Nanobody substitutions against a Kordiimonas PqqD family chaperone

The target, an HPr-rel-A system PqqD family peptide chaperone from Kordiimonas: MPQGDKIYNDDRWLWYADQSHFSVEALGDISYVYCRRSGSTHVFNLVSIEMLQYLTIAPRRVSELVEAFPSILGVSREECPRGFVKRIFAELDDAGLLTARAAGGKP

The starting binder, a nanobody (VHH): QVQLQESGGGLVQAGGSLRLSCAASGNVSSINMMGWYRQAPGKEREFVAAIFRSGGTEYADSVKGRFTISRDNAKNTVYLQMNSLKPEDTAVYYCASNAQQYWGQGTQVTVSS

The two are predicted to dock like this:
Amino acid sequence: MPQGDKIYNDDRWLWYADQSHFSVEALGDISYVYCRRSGSTHVFNLVSIEMLQYLTIAPRRVSELVEAFPSILGVSREECPRGFVKRIFAELDDAGLLTARAAGGKP
Amino acid sequence: QVQLQESGGGLVQAGGSLRLSCAASGNVSSINMMGWYRQAPGKEREFVAAIFRSGGTEYADSVKGRFTISRDNAKNTVYLQMNSLKPEDTAVYYCASNAQQYWGQGTQVTVSS
């Protein structure tokens, strides 16, 4: 599987979700997310929506998200492999729901 | 549609404690995250704490170790226990749900020195 997007692997970038750009309506274990910028509606499961909402709290490096996410879900690393976390992240970005900005200060 | 109602704000001396409540009503099954934000006069609204449907929690650095978020699913209510309060915690506290999509009206917390 190619790692074609250098910005996802570059810890100089912080990623966040801007709540003003979408709305969420949950129905059971799925959520409808309307993206205001594209006018598209996406259907996400609980795992995807919790990542999206975690990213509304504060900007984060992809590496930080990958390590933290099993704890957010309350599951083990084995139940939430790093590759799976990265795939969910990419899906949210492909949907137009994420924004990147350069890290402003020192680590 | 979700409605959020905060309560529990008030005046308290520094070092004291308060417990805020946020009761949710309406389409409560649609709630994936509940959180608290605050806004002091002349400042931007800032994140305080959140609890996810799966049970994970997050806190702003400025409140870690002093504030605790918890949830009672039977009552559709989220609580913010605020201990060791400081004058800089003075703000209007807002409950929010679903990535800040729904907001309550706010409850004033004033911490006197």

The site combines a helical surface, including target Leu46, Ile49, Glu50, Gln53, Tyr54, Ile57 and Ile72, with strand residues such as target Val24, Glu25 and Ala26. Numbering runs sequentially along each chain and follows no antibody scheme. All structures and outcomes here are a model's predictions, plausible but untested by experiment. Each variant is made from and compared with the current lead, initially the starting nanobody.

1. What does p.Ser30Asp + p.Phe52Glu + p.Ala99Gln do to the starting nanobody? The predicted effect is strongly negative. In the lead, binder Ser30 in CDR1 rests on target Ala26, binder Phe52 in CDR2 lies against target Glu50, Gln53, Tyr54 and Ile72, and binder Ala99 in CDR3 meets target Phe22, Gln53 and Thr56. The variant cannot be placed reliably. Trading an aromatic ring for a carboxylate beside target Glu50 is a plausible cause, though three loops change together.

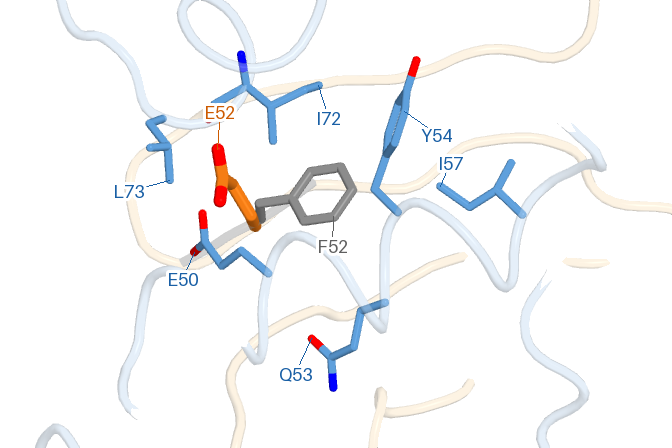
Close-up of p.Phe52Glu laid onto the lead's pose, with the old side chain gray, the new one orange, and target Glu50, Gln53, Tyr54 and Ile72 blue. These views use one predicted model apiece and draw its polar contacts as dashes; the discussion ignores those that don't recur across predictions.

2. How does p.Tyr102Gly fare in CDR3? It underperforms in silico. The tyrosine only grazes target Glu25, glycine makes no lasting contact, and binder Ala99 loses its packing against target Thr56. Glycine's backbone freedom may loosen the loop.

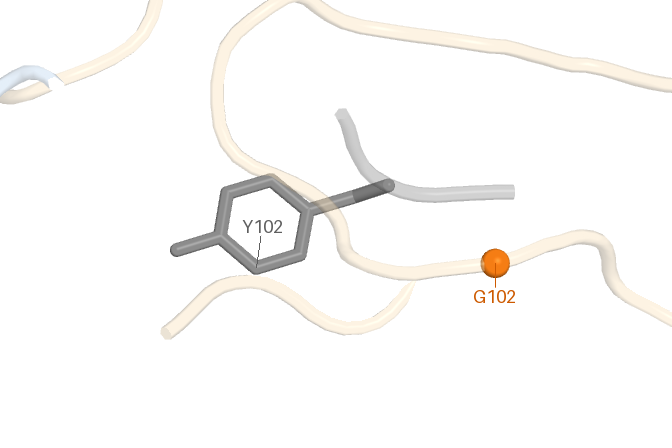
Close-up of p.Tyr102Gly, with the old binder laid onto the new pose and no target residue near enough to draw.

3. What follows from p.Phe52Arg + p.Asn98Ser? The pair is expected to reduce affinity sharply. Binder Asn98 in CDR3 only brushes target Gln19 and Gln53, whereas binder Phe52 packs broadly against the helices. No dependable complex emerges for the variant. A flexible, charged arginine probably replaces the flat ring poorly, but its effect is not isolated.

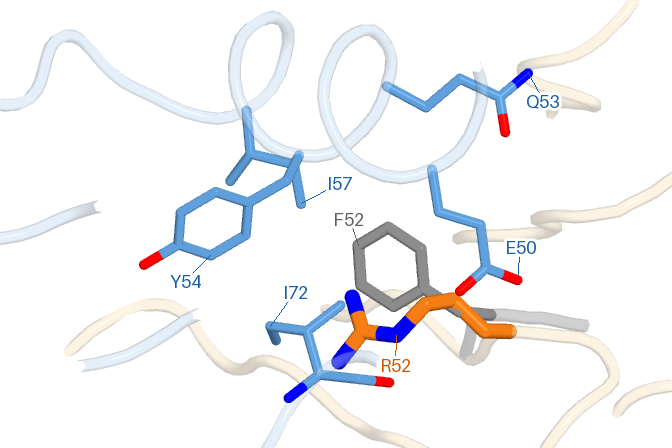
The p.Phe52Arg substitution overlaid on the lead's pose, among target Glu50, Gln53, Tyr54 and Ile72.

4. What happens when CDR3 takes p.Asn98Arg + p.Gln101Phe? The variant underperforms badly in silico, and its position on the target becomes uncertain. In the lead, binder Gln101 packs against target Val24 and hydrogen-bonds to its backbone. A phenylalanine side chain cannot make that bond, and the longer arginine may add crowding.

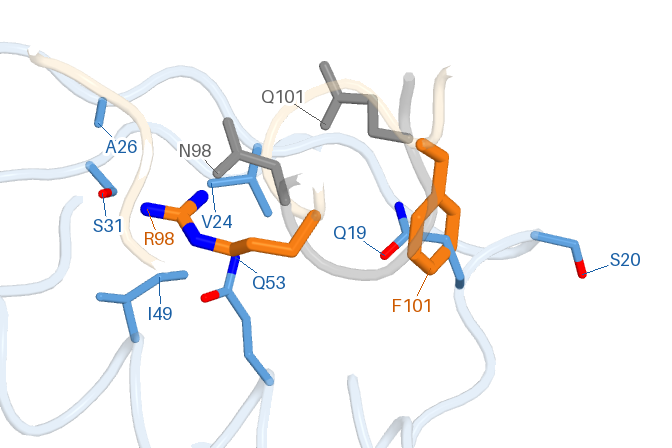
Both p.Asn98Arg + p.Gln101Phe overlaid on the lead's pose, near target Gln19, Val24 and Gln53.

5. How does p.Phe52Glu + p.Glu58Pro + p.Gln101Arg compare? Its predicted effect is heavily negative, with no trustworthy pose. Binder Glu58 in CDR2 originally lies along target Tyr54, Ile57 and Ile72. Proline could distort the backbone there, while the other substitutions remove the binder's Phe52 ring and Gln101 amide. Any of these could contribute.

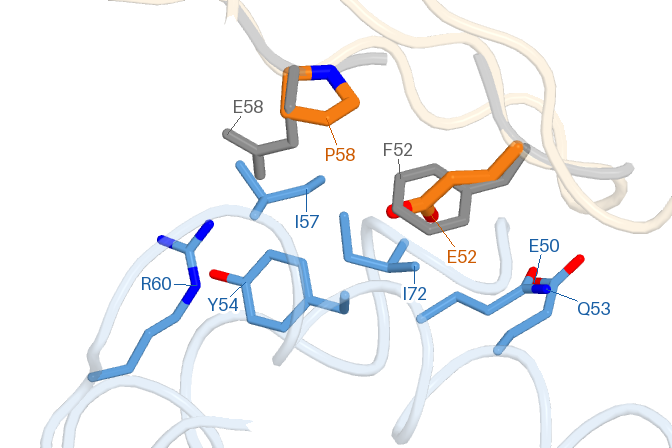
The p.Phe52Glu + p.Glu58Pro substitutions overlaid on the lead's pose, with target Glu50, Tyr54, Ile57 and Ile72.

6. What about p.Tyr102Ser? Predicted affinity is essentially unchanged, and the lead stays. Like glycine, serine gives up the faint contact with target Glu25. The ring therefore seems dispensable, which suggests that the cost in variant 2 comes from glycine itself.

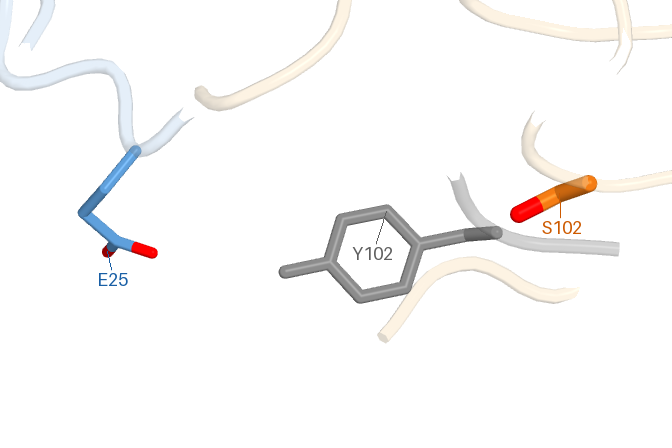
Close-up of p.Tyr102Ser beside target Glu25.

7. What does p.Gln101Tyr do on its own? It is expected to reduce affinity greatly, and the model finds no convincing arrangement of the complex. Tyrosine can form hydrogen bonds, but its hydroxyl sits at the end of a rigid ring and probably cannot meet the backbone of target Val24 as the glutamine amide does.

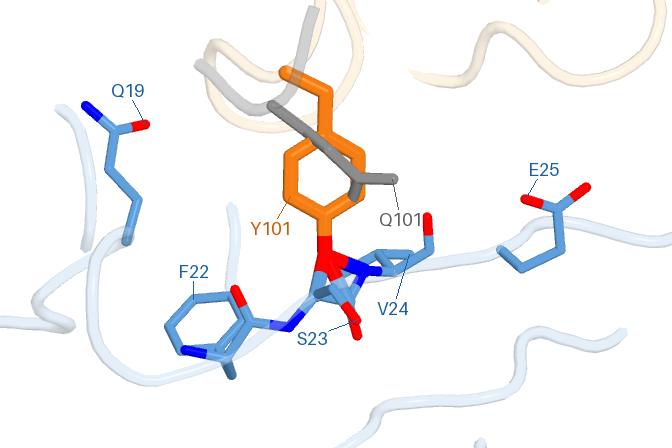
Close-up of p.Gln101Tyr with target Gln19, Phe22, Ser23, Val24 and Glu25.

8. And p.Gln101Leu at the same position? It underperforms in silico by a wide margin. Leucine packs against target Ala26 and Ile49 instead of bonding to Val24, and the pose shifts. Binder Gln100 gains a hydrogen bond to target Gln19, but binder Ser54 loses its backbone bond to target Glu50, and binder Glu58 and Ala99 part from target Tyr54 and Thr56, respectively. Together with the tyrosine result, this suggests that the glutamine's bond helps align the whole nanobody.

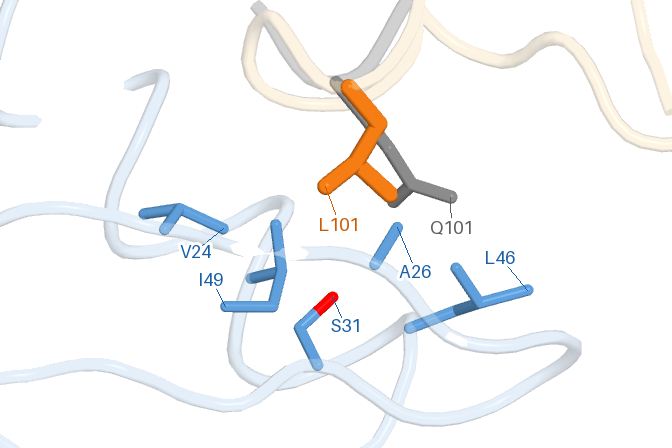
Close-up of p.Gln101Leu, with the old binder laid onto the new pose, near target Val24, Ala26 and Ile49.

9. How does CDR2 respond to p.Ser54Asp? The predicted effect is severely negative. Binder Ser54 hydrogen-bonds to target Glu50 through both backbone and side chain, bonds to the backbone of target Ile72, and touches Leu73. With aspartate there is no reliable pose, likely because a hydroxyl donor gives way to a negative charge facing another carboxylate.

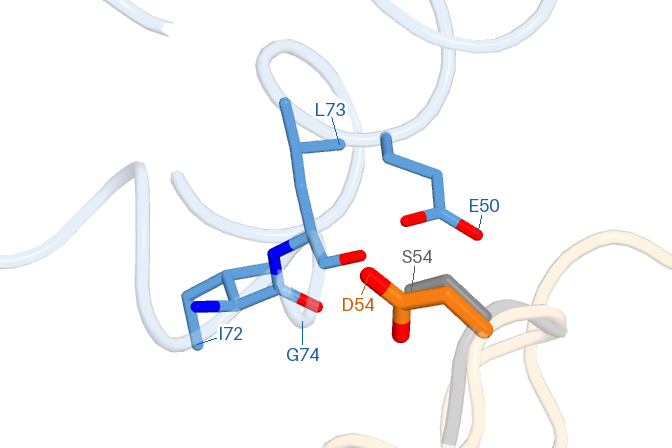
The p.Ser54Asp substitution overlaid on the lead's pose, beside target Glu50, Ile72 and Leu73.

10. What comes of p.Glu58Val? It outperforms the starting design in silico and becomes the current lead. Valine keeps the packing against target Tyr54 and Ile57 while giving up that with Ile72. A compact nonpolar side chain plausibly suits this aromatic and aliphatic patch better than a carboxylate, which is costly to shield from water.

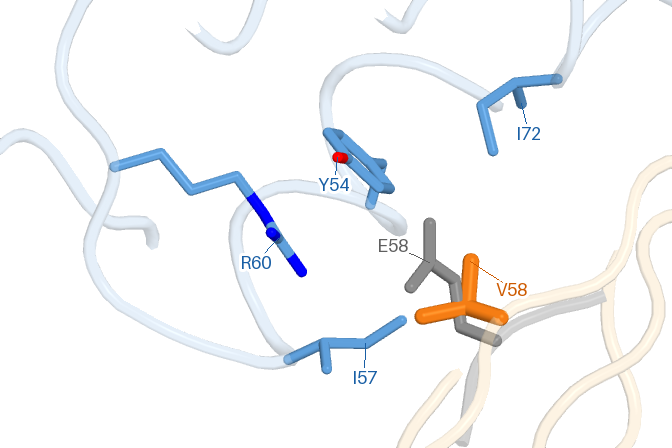
Close-up of p.Glu58Val with target Tyr54, Ile57, Arg60 and Ile72.

11. With binder Val58 carried forward, what does p.Phe52Val + p.Ala99Gln do? It is expected to reduce affinity steeply. In the current lead, binder Phe52 spans target Glu50, Gln53, Tyr54, Ile57 and Ile72, and binder Ala99 sits against target Thr56. The variant has no well-defined placement. Valine may be too small to cover the ring's surface, glutamine may be too large for alanine's space, or both.

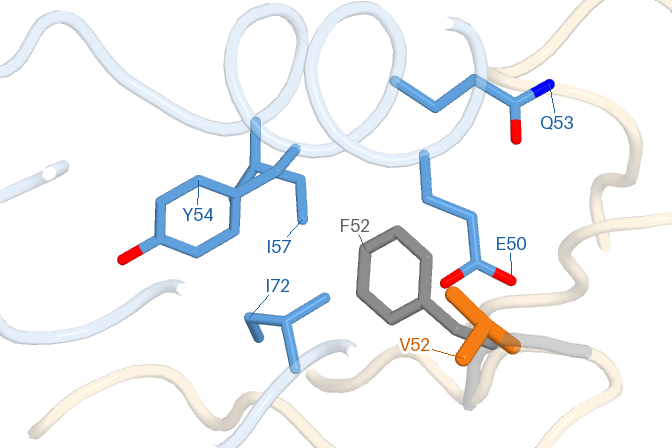
The p.Phe52Val substitution overlaid on the lead's pose, among target Glu50, Gln53, Tyr54 and Ile72.

12. What is the effect of p.Ser29His in CDR1? The prediction is about neutral, so the substitution is not kept. Serine skims target Ala26, and histidine holds no steady contact. Binder Ala99 gains packing against target Gln53 without evident benefit.

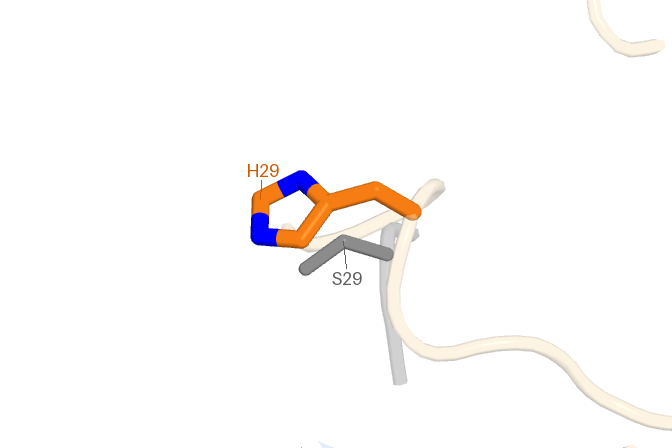
Close-up of p.Ser29His, with no target residue near enough to draw.

13. How does p.Ser30Arg + p.Met33Trp + p.Phe52Tyr turn out? It underperforms the current lead drastically in silico. Binder Arg30 trades packing on target Ala26 for a salt bridge to Glu25, binder Trp33 retains methionine's contacts with target Gln53 and Ile57, and binder Tyr52 keeps the ring's partners except target Ile57. Binder Asn32 and Ala99 gain hydrogen bonds to target Gln53, and the alanine also reaches target Phe22. However, binder Ser54 leaves target Leu73, and the backbone bond between binder Gly56 and target Ile72 disappears. The added bulk may unseat CDR2, though the contacts alone do not explain so large a drop.

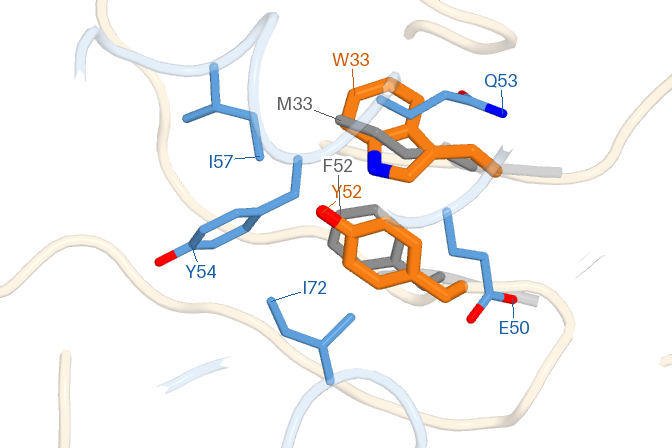
Close-up of p.Met33Trp + p.Phe52Tyr with target Glu50, Gln53, Tyr54, Ile57 and Ile72.

14. Where does p.Ser29Gly + p.Ser54Glu + p.Gly56Ala leave the design? The predicted effect is strongly negative, and the binding geometry is unresolved. Glutamate, like aspartate earlier, probably repels target Glu50 where serine bonds to it. Alanine may also disturb the turn that lets binder Gly56 bond to target Ile72, while binder Ser29 has little contact to lose.

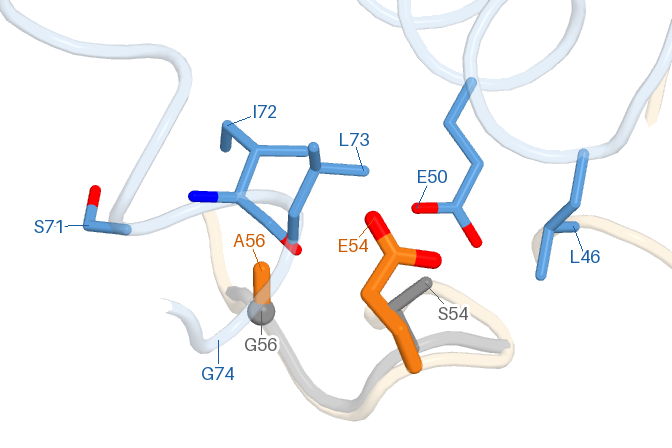
The p.Ser54Glu + p.Gly56Ala substitutions overlaid on the lead's pose, near target Glu50, Ile72 and Leu73.

15. What results from p.Phe52Gln + p.Ser54Gly? This pair is expected to reduce affinity substantially, and it yields no credible pose. CDR2 loses both the ring lying across the target helices and the hydroxyl that bonds to target Glu50. Neither new residue is charged, so lost packing and hydrogen bonding may be damaging even without repulsion.

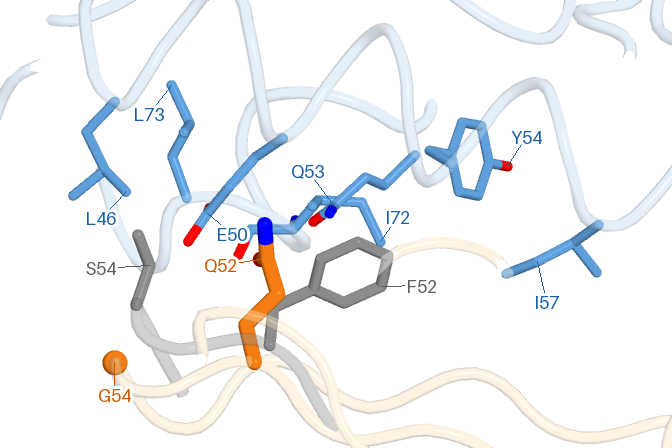
Both p.Phe52Gln + p.Ser54Gly overlaid on the lead's pose, with target Glu50, Tyr54, Ile72 and Leu73.

16. What happens when CDR1 takes p.Ser30Asn + p.Asn32Phe? The predicted effect is positive, making this the current lead. Binder Asn32 hydrogen-bonds to target Ser31 and touches Ile49, whereas phenylalanine spreads over target Val24, Ala26, Leu46 and Ile49. Binder Asn30 replaces packing on target Ala26 with a bond to its backbone. Meanwhile, binder Arg53 loses its bond to the backbone of target Gly28 and its salt bridge with target Asp29. Covering the hydrophobic patch plausibly outweighs those losses, although neither substitution is tested alone.

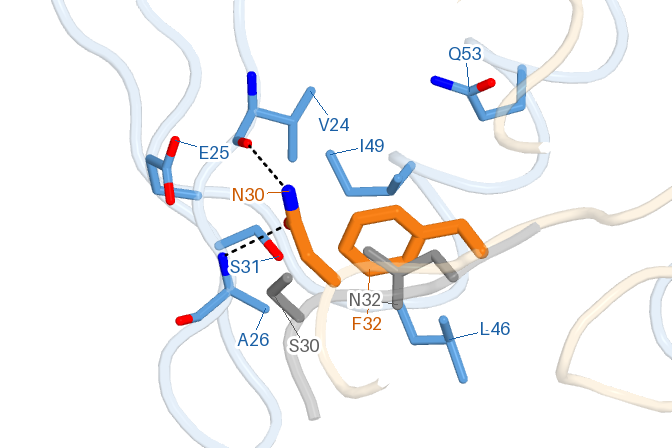
Close-up of p.Ser30Asn + p.Asn32Phe with target Val24, Ala26, Leu46 and Ile49.

17. On that background, how does p.Ser29His + p.Asn30Ser + p.Arg53Lys fare? It is expected to enhance affinity and takes over as the current lead. The restored binder Ser30 keeps the bond to the backbone of target Ala26, and it also packs against and hydrogen-bonds to target Glu25. Binder Lys53 preserves arginine's packing on target Leu46 and its backbone bond to target Glu50. Binder His29, like serine, only grazes target Ala26, and binder Phe32 gains contact with target Ser31. A closer fit of CDR1 along the strand may explain the gain, but no single substitution can take the credit.

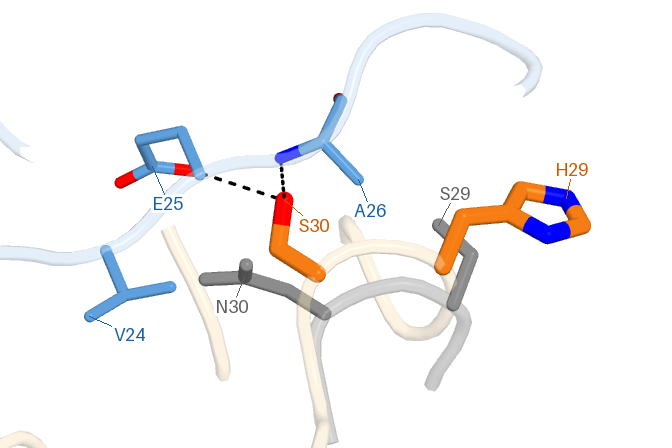
Close-up of p.Ser29His + p.Asn30Ser with target Val24, Glu25 and Ala26.

Variant 17 is the best overall and far outperforms the starting nanobody in silico. Its net substitutions are p.Ser29His + p.Asn32Phe + p.Arg53Lys + p.Glu58Val, and its interface is predicted with confidence.

The final sequence: QVQLQESGGGLVQAGGSLRLSCAASGNVHSIFMMGWYRQAPGKEREFVAAIFKSGGTVYADSVKGRFTISRDNAKNTVYLQMNSLKPEDTAVYYCASNAQQYWGQGTQVTVSS

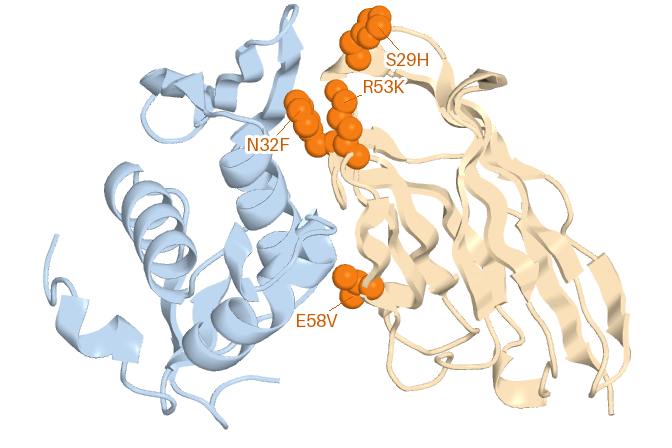
The whole final complex, with the target pale blue, the binder pale orange, and side chains that differ from the start as orange spheres.

What, then, does this target want from a binder? The predictions favor nonpolar cover for two patches. Binder Phe32 lies over target Val24, Ala26, Leu46 and Ile49, while binder Phe52 and Val58, supported by Met33 and Phe47, cover the surface around target Gln53, Tyr54 and Ile57. Of the retained substitutions, only the valine shows a benefit in isolation. Every variant replacing binder Phe52 fares much worse, though each also carries other substitutions.

The predictions also favor neutral, precisely placed hydrogen-bonding groups, often aimed at the target's backbone. Binder Gln101 bonds to target Val24, binder Ser30 to target Glu25 and Ala26, binder Ser54 to target Glu50, and binder Gly56 to target Ile72. In the final model, binder Asn27 and Tyr102 also bond to target Glu25, and the small binder Ala99 fits against target Gln53 and Thr56.

On the binder, the modelled results argue against an acid at position 54, an aromatic or aliphatic replacement for Gln101, and glycine at 102, while leaving room for histidine at 29 or serine at 102. Salt bridges alone are a poor guide here, since one variant gains one and falls far behind in silico, while another loses one and moves ahead.